Interviewer: The target is a RES family NAD+ phosphorylase from Fulvivirga, possibly just one domain of it.

Target sequence: MRLFRISKQQHSYDLSGAGGLYYDGRWHKQGTKILYFSEHVSLAKLEVIANSIVRPKNMMLITVSINPPFTIKQINPEDLPAQWDGYPYLESVQVITSKWIESNESLLLKVPSAQAEYESNFLVNPVHPQMAKIEIVSVEPIKFDQRLKF

Starting minibinder: VLNEIRRFIRRNYRSFRRAASRASARDRRRLRREFVQKLMKLLKSSSSDRMPPPLRRQLMKKLKALLARAGDDDLDDLEDVLDIFFFYDYF

Modelled complex:
Amino acid sequence: MRLFRISKQQHSYDLSGAGGLYYDGRWHKQGTKILYFSEHVSLAKLEVIANSIVRPKNMMLITVSINPPFTIKQINPEDLPAQWDGYPYLESVQVITSKWIESNESLLLKVPSAQAEYESNFLVNPVHPQMAKIEIVSVEPIKFDQRLKF
Amino acid sequence: VLNEIRRFIRRNYRSFRRAASRASARDRRRLRREFVQKLMKLLKSSSSDRMPPPLRRQLMKKLKALLARAGDDDLDDLEDVLDIFFFYDYF
């Protein structure tokens, strides 16, 4: 299984999820070690565009492979509160993910994307026993077309 | 801390950029200085427990350098600093 992530060059090889300690995301409260991956490169780019206020510099595309067998859980949109896909983020959504992290029940949590209908992002619990099954396959510079607005 | 500063930037930067693009060079320098001063105030008033100390020192140093550049009305260096406030632990 291959997943994609975009990060600053200085953090390209950091799979600790330490960024989650310092700010909120859709699926986590500040103080939670967590990693976000996208199922497509285009979705990973769209997530950066949605979260940025200025054109980012020094961005890398990180491709990982995940070696089976591994555990995965899924959240469907019908299991989420209304406005789960909005901004500002809902605490009720972040609580679901906090419970998943605390239970340590799976390596991955497949979640719907707020940016692209019928597409998924994948959350990784970086302290899960199966974390060693995730391997970085490549780290490459990535470009955003000049016509894209930030 | 980062949540608060990021929220301030999200609320205020686009209207600031629009105002700066229409301003004289003198007024752009003033608007830039004021925006940077607000960022520094937010960074100083924040608990260090909620930000890595090396990141806080780096950001203060960069903001001070922006203030020290007399006559600078360019937004590129400011935007480079704003980019750092958005820890792209993203997707």

How does the binder sit?

Designer: Every structure and outcome here is a prediction, not a measurement. Binder helix 1 runs past the target's Tyr22, Tyr23, Asp24 and Ile53. Helix 4 follows the target loop from Ser52 to Lys57 and makes salt bridges with target Arg5, Lys8 and Lys57. This design is our first reference, meaning the best so far.

Interviewer: The first step makes the substitutions Arg6Gln and Glu79Tyr. In helix 1, Arg6 rests on target Tyr23; in helix 4, Glu79 rests on target Val54. Is this a stronger or weaker candidate?

Designer: Much weaker, the prediction says. Both new residues keep those partners, though binder Leu82 moves from target Val54 to Ile53 and helix 1 loses some packing. A bulky tyrosine may crowd that loop, but the pair hides which substitution is responsible.

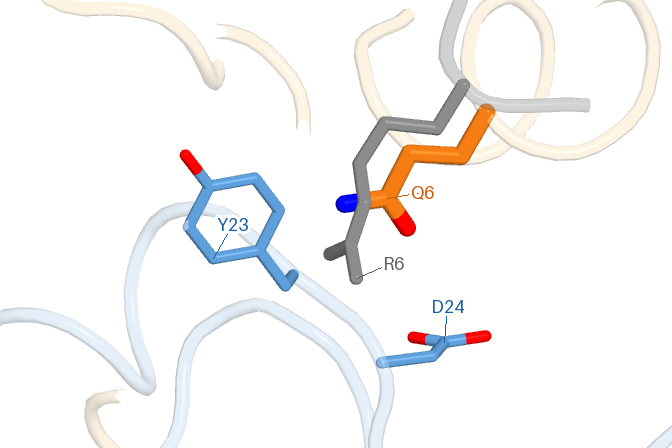
Arg6Gln near target Tyr23 and Asp24, with the old side chain gray, the new one orange and target residues blue. Each close-up shows one of several predicted models, with close polar atoms joined by dashes; a bond that most other predictions lack is treated as absent in the text.

Interviewer: Next, Arg6Ile with Asp89Arg. Arg6 touches target Tyr23, while Asp89, ending helix 4, pairs with target Arg5 and contacts Gly19 and Tyr23. Can I order this without losing binding?

Designer: Yes, predicted binding holds steady, though the reference stays. The pose shifts, Ile6 has no stable partner, and Arg89 hydrogen-bonds to target Asn51 and Tyr89. Those bonds may offset the lost salt bridge.

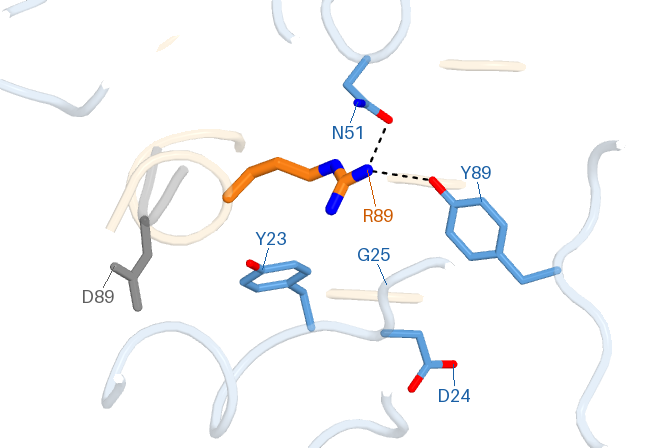
Asp89Arg near target Tyr23, Asn51 and Tyr89, with the old binder overlaid on the new pose.

Interviewer: Take Leu82Ile and Phe86Gln in helix 4, where the old residues lie against target Val54 and Ile53 respectively. Should these be avoided?

Designer: No, they boost predicted binding, and this becomes the reference. Ile82 stays on target Val54, while Gln86 touches Ser52 and hydrogen-bonds to the backbone of Ile53 and Val54. An amide can satisfy exposed loop backbone as phenylalanine cannot, which may help, although neither substitution is tested alone.

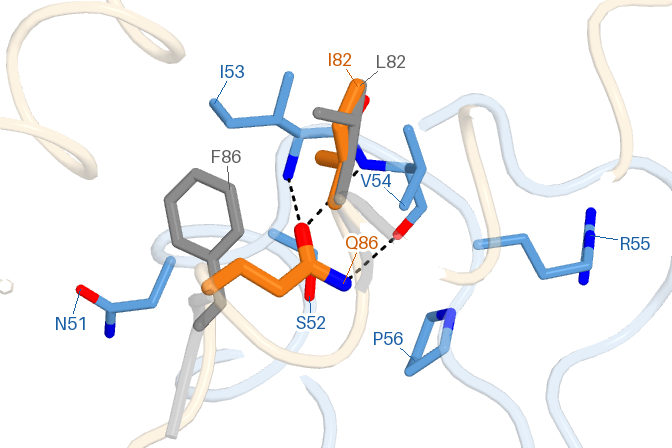
Phe86Gln and Leu82Ile beside target Ser52, Ile53 and Val54.

Interviewer: Now Ile9Val and Glu79Val. Ile9, in helix 1, touches target Ile53, and Glu79 touches Val54. Does the variant retain less affinity?

Designer: No, modelled affinity is about the same, so the reference stands. Each valine keeps its predecessor's partner, suggesting that compact nonpolar groups suffice against these hydrophobic loop residues.

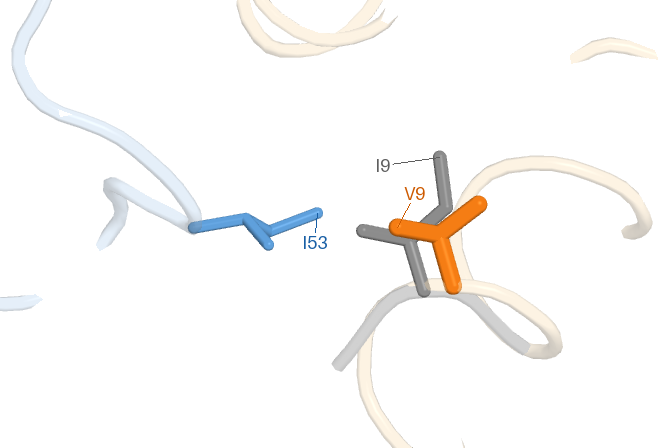
Ile9Val beside target Ile53.

Interviewer: Then Ile9Thr with Asp83Ile. Ile9 meets target Ile53; Asp83, in helix 4, pairs with target Lys8, touches Pro56 and hydrogen-bonds to the Lys57 backbone. My colleague expects poorer binding. Is that so?

Designer: The prediction agrees, and the reference stays. Thr9 still meets target Ile53, and Ile83 lies along Val54, Pro56 and Lys57, but the salt bridge and backbone bond vanish. Packing probably cannot replace them, though a polar threonine against Ile53 could also cost something.

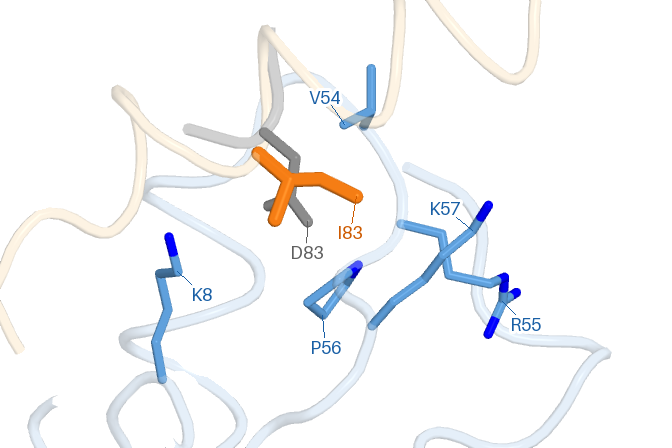
Asp83Ile near target Lys8, Val54, Pro56 and Lys57.

Interviewer: Consider Phe87Tyr and Tyr88Gly, late in helix 4. In the current reference, Phe87 sits against target Val48, Pro56 and Met59, while Tyr88 only grazes Tyr23. Is binding lost?

Designer: No, it's predicted to be preserved, leaving the reference unchanged. Tyr87 occupies much the same site and hydrogen-bonds to target Ser52 and the Val48 backbone, without evident benefit. Gly88 makes only glancing contact, so the ring it replaces probably contributes little here.

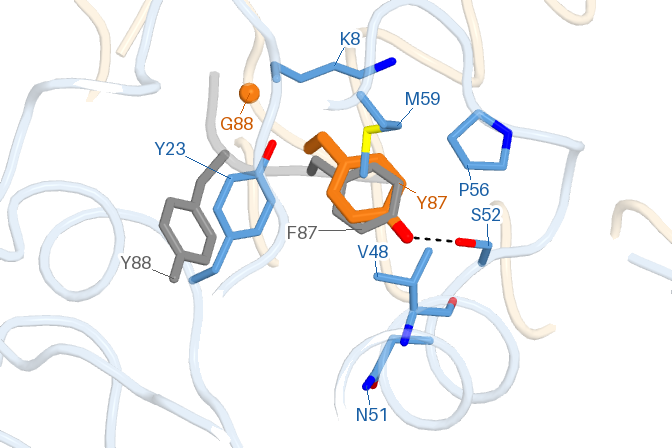
Phe87Tyr and Tyr88Gly near target Tyr23, Val48, Ser52, Pro56 and Met59.

Interviewer: What about Asp83Phe with Tyr90Glu? Asp83 holds target Lys8 and the Lys57 backbone; Tyr90, at the tip of helix 4, brushes Gly19 and Tyr22. Stronger or weaker?

Designer: Far weaker in the model, so we keep the reference. Phe83 lies against target Lys8, Pro56, Lys57 and Met59, and Glu90 gains a salt bridge to Arg5. Both variants lacking Asp83 fall, which suggests its carboxylate matters, although each carries another substitution.

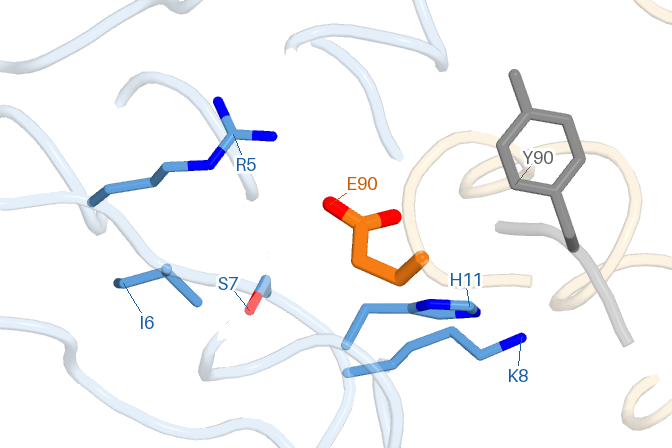
Tyr90Glu near target Arg5 and Ser7, with the old binder overlaid on the new pose.

Interviewer: Next come Arg6Leu and Arg14Tyr in helix 1. These arginines hydrogen-bond to the target backbone at Asp24 and Ser52, and touch Tyr23 and Ile53 respectively. Can I safely order this?

Designer: Yes, binding is expected to hold, with no change of reference. Leu6 keeps target Tyr23, while Tyr14 finds no lasting contact. Those backbone bonds look dispensable, or are offset by small gains elsewhere.

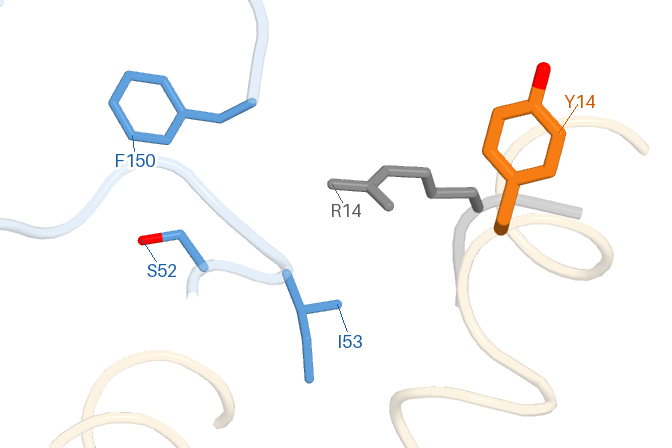
Arg14Tyr near target Ser52, Ile53 and Phe150.

Interviewer: And Arg50Gly with Tyr90Phe? Arg50, in a binder loop, skims target Tyr22 and Gln30, and Tyr90 skims Gly19 and Tyr22. Should I avoid them?

Designer: Not necessarily; the prediction is neutral and the reference remains. Both replacements also make only faint contact, so there is probably little to lose in this pose.

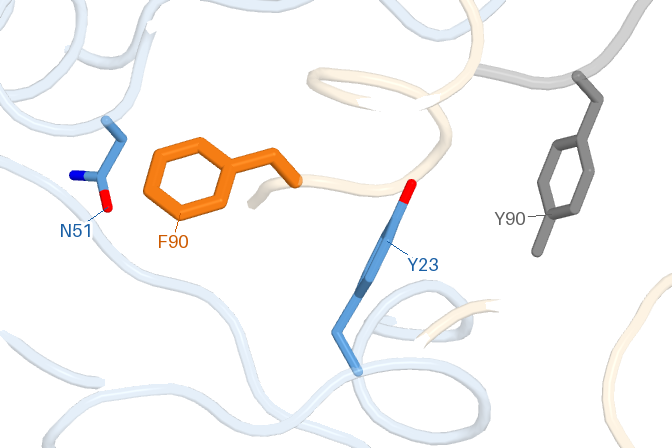
Tyr90Phe near target Tyr23 and Asn51, with the old binder overlaid on the new pose.

Interviewer: Now Leu2His and Phe87Trp. Leu2, starting helix 1, leans on target Tyr22 and Tyr23; Phe87 covers Val48, Pro56 and Met59. Does this retain less affinity?

Designer: No, computed affinity is similar, and the reference stays. His2 trades the tyrosines for hydrogen bonds to target Asp24 and Gln30. Trp87 keeps target Val48 and Met59 and bonds to Ser52. That site apparently accepts various aromatic rings.

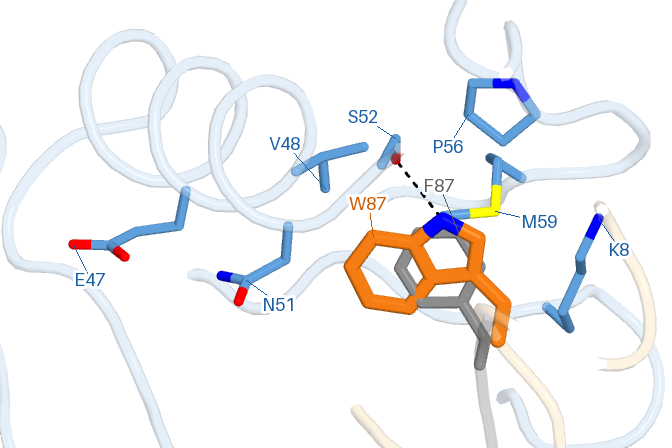
Phe87Trp near target Lys8, Val48, Asn51, Ser52 and Met59.

Interviewer: Then Val1Ser and Phe87Ser. Val1, at the binder's terminus, has no stable contact, and Phe87 fills that same site. My colleague expects poorer binding. Your opinion?

Designer: It's predicted to bind more strongly, and becomes the reference. Ser1 stays free, and Ser87 touches only target Lys8. But the pose shifts, and binder Tyr90 moves onto target Ser7, Lys8 and Val48. The small serine plausibly makes room for that ring, though Val1Ser could contribute too.

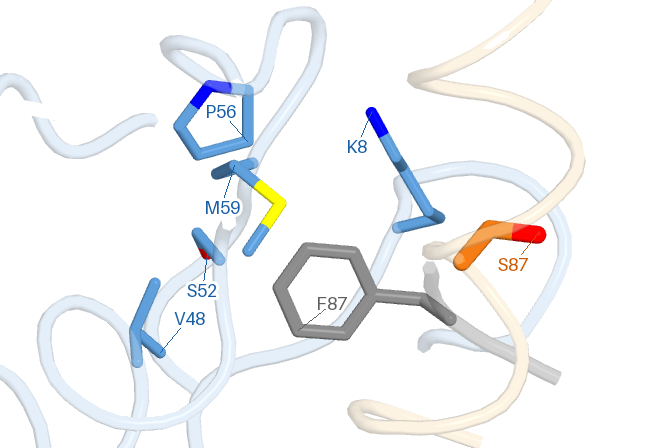
Phe87Ser near target Lys8, Val48, Ser52, Pro56 and Met59.

Interviewer: Take Leu2Tyr with Asp89Ile. At this point Leu2 touches target Tyr22, and Asp89 merely rests on Asn51. Is binding lost?

Designer: No, the model shows a gain, and both carry into a new reference. Tyr2 spans target Tyr22 and Tyr23. Ile89 stays on target Asn51 while its backbone bonds to Tyr23. More aromatic packing may help, as may removing an acid that no longer has a salt bridge; I can't separate them.

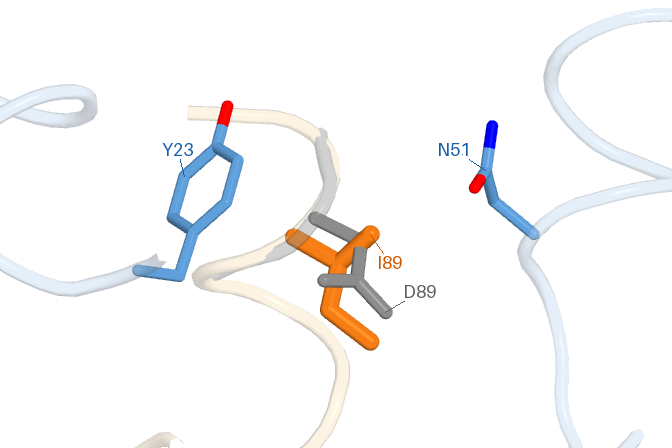
Asp89Ile near target Tyr23 and Asn51.

Interviewer: Next, Tyr2Ala and Phe91Gln. Tyr2 covers both of those target tyrosines. The terminal Phe91 lies against target His11, Asp14, Ala18 and Gly19, its backbone bonded to Arg5. Stronger or weaker?

Designer: Weaker, by the prediction, so the reference holds. Ala2 keeps only target Tyr23, whereas Gln91 retains most contacts and hydrogen-bonds to Asp14. That makes the lost ring at binder position 2 the likelier cause.

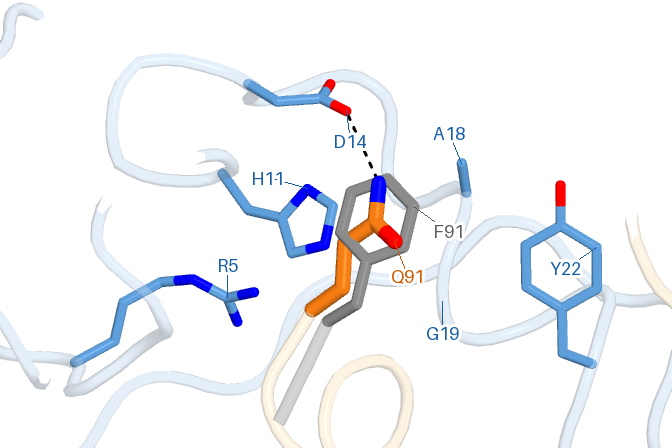
Phe91Gln near target Arg5, His11, Asp14, Ala18 and Gly19.

Interviewer: Suppose Phe91Gln comes with Asp76Glu instead. Asp76, in helix 4, has no consistent partner, and Phe91 sits as before. Can I order that without worry?

Designer: Yes, predicted binding is level, and the reference stays. The longer Glu76 reaches target Lys57, perhaps redundantly, since binder Asp80 already pairs with it. Gln91 again bonds to target Asp14 and seems tolerated, which points further to Tyr2Ala for the previous drop.

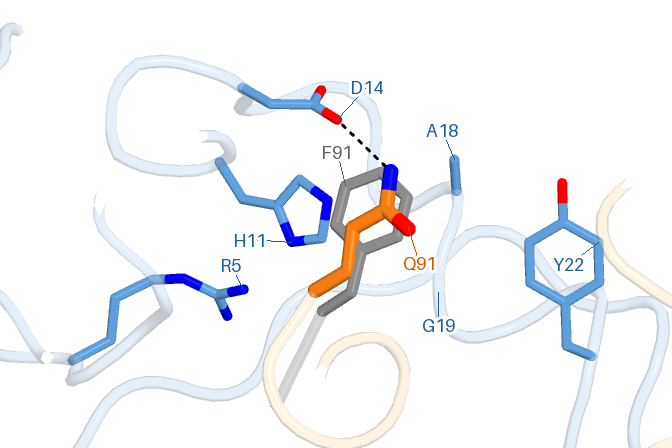
Phe91Gln beside target Arg5, His11, Asp14 and Gly19.

Interviewer: Now Asn3Tyr and Ile9Ala in helix 1. Asn3 hydrogen-bonds to target Gln30 and to both side chain and backbone of Asp24; Ile9 touches Ile53. Should these be avoided?

Designer: Yes, modelled binding drops sharply, and the reference stands. The pose shifts, Tyr3 simply rests on target Asp24, and Ala9 still touches Ile53. Losing the asparagine's bonds probably unseats the helix, though the smaller alanine may share the blame.

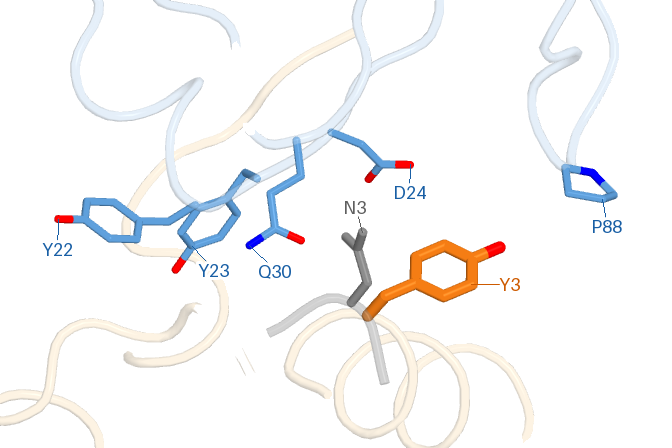
Asn3Tyr near target Tyr23, Asp24 and Gln30.

Interviewer: Consider Arg6Ile with Phe91Gln. Arg6 bonds to the target's Asp24 backbone, and Phe91 lies by His11 and Asp14. Does this retain less affinity?

Designer: No, it's predicted to retain about the same, so the reference is unchanged. Ile6 settles on target Tyr23, Gln91 bonds to Asp14, and binder Arg7 picks up a salt bridge with target Asp24. Neighbours seem able to compensate for Arg6.

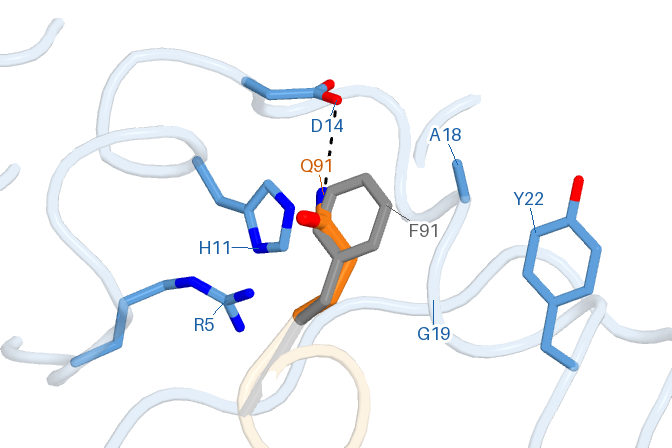
Phe91Gln with target Arg5, His11, Asp14, Gly19 and Tyr22.

Interviewer: Which design comes out best?

Designer: The one carrying Val1Ser, Leu2Tyr, Leu82Ile, Phe86Gln, Phe87Ser and Asp89Ile. It is predicted to bind far better than the start, with a confidently modelled interface.

Final sequence: SYNEIRRFIRRNYRSFRRAASRASARDRRRLRREFVQKLMKLLKSSSSDRMPPPLRRQLMKKLKALLARAGDDDLDDLEDVIDIFQSYIYF

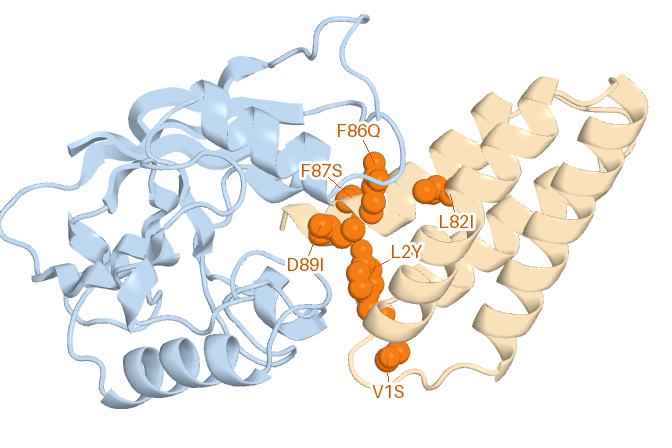
The final complex, with the target pale blue, the binder pale orange and side chains that differ from the start as orange spheres.

Interviewer: So what does this target want from a binder?

Designer: The predictions favor polar anchors flanked by packing, though paired substitutions make individual credit an inference. Binder Asn3 bonds to target Asp24 and Gln30, binder Asp83 holds target Lys8 and the Lys57 backbone, and binder Gln86 satisfies the backbone of target Ile53 and Val54.

Around them, the models favor an aromatic at binder position 2 over target Tyr22 and Tyr23, and branched nonpolar residues at binder positions 9 and 82 against target Ile53 and Val54. A small binder residue at 87 appears to let Tyr90 occupy the site formed by target Val48, Pro56 and Met59, with isoleucine suiting binder position 89. Binder positions 6, 14, 76 and 91 look more forgiving.

The predictions argue against hydrophobic replacements for Asp83, a bulky ring in place of Asn3, alanine at binder position 2 and, less certainly, tyrosine at 79. Extra hydrogen bonds or salt bridges do not by themselves promise better predicted binding.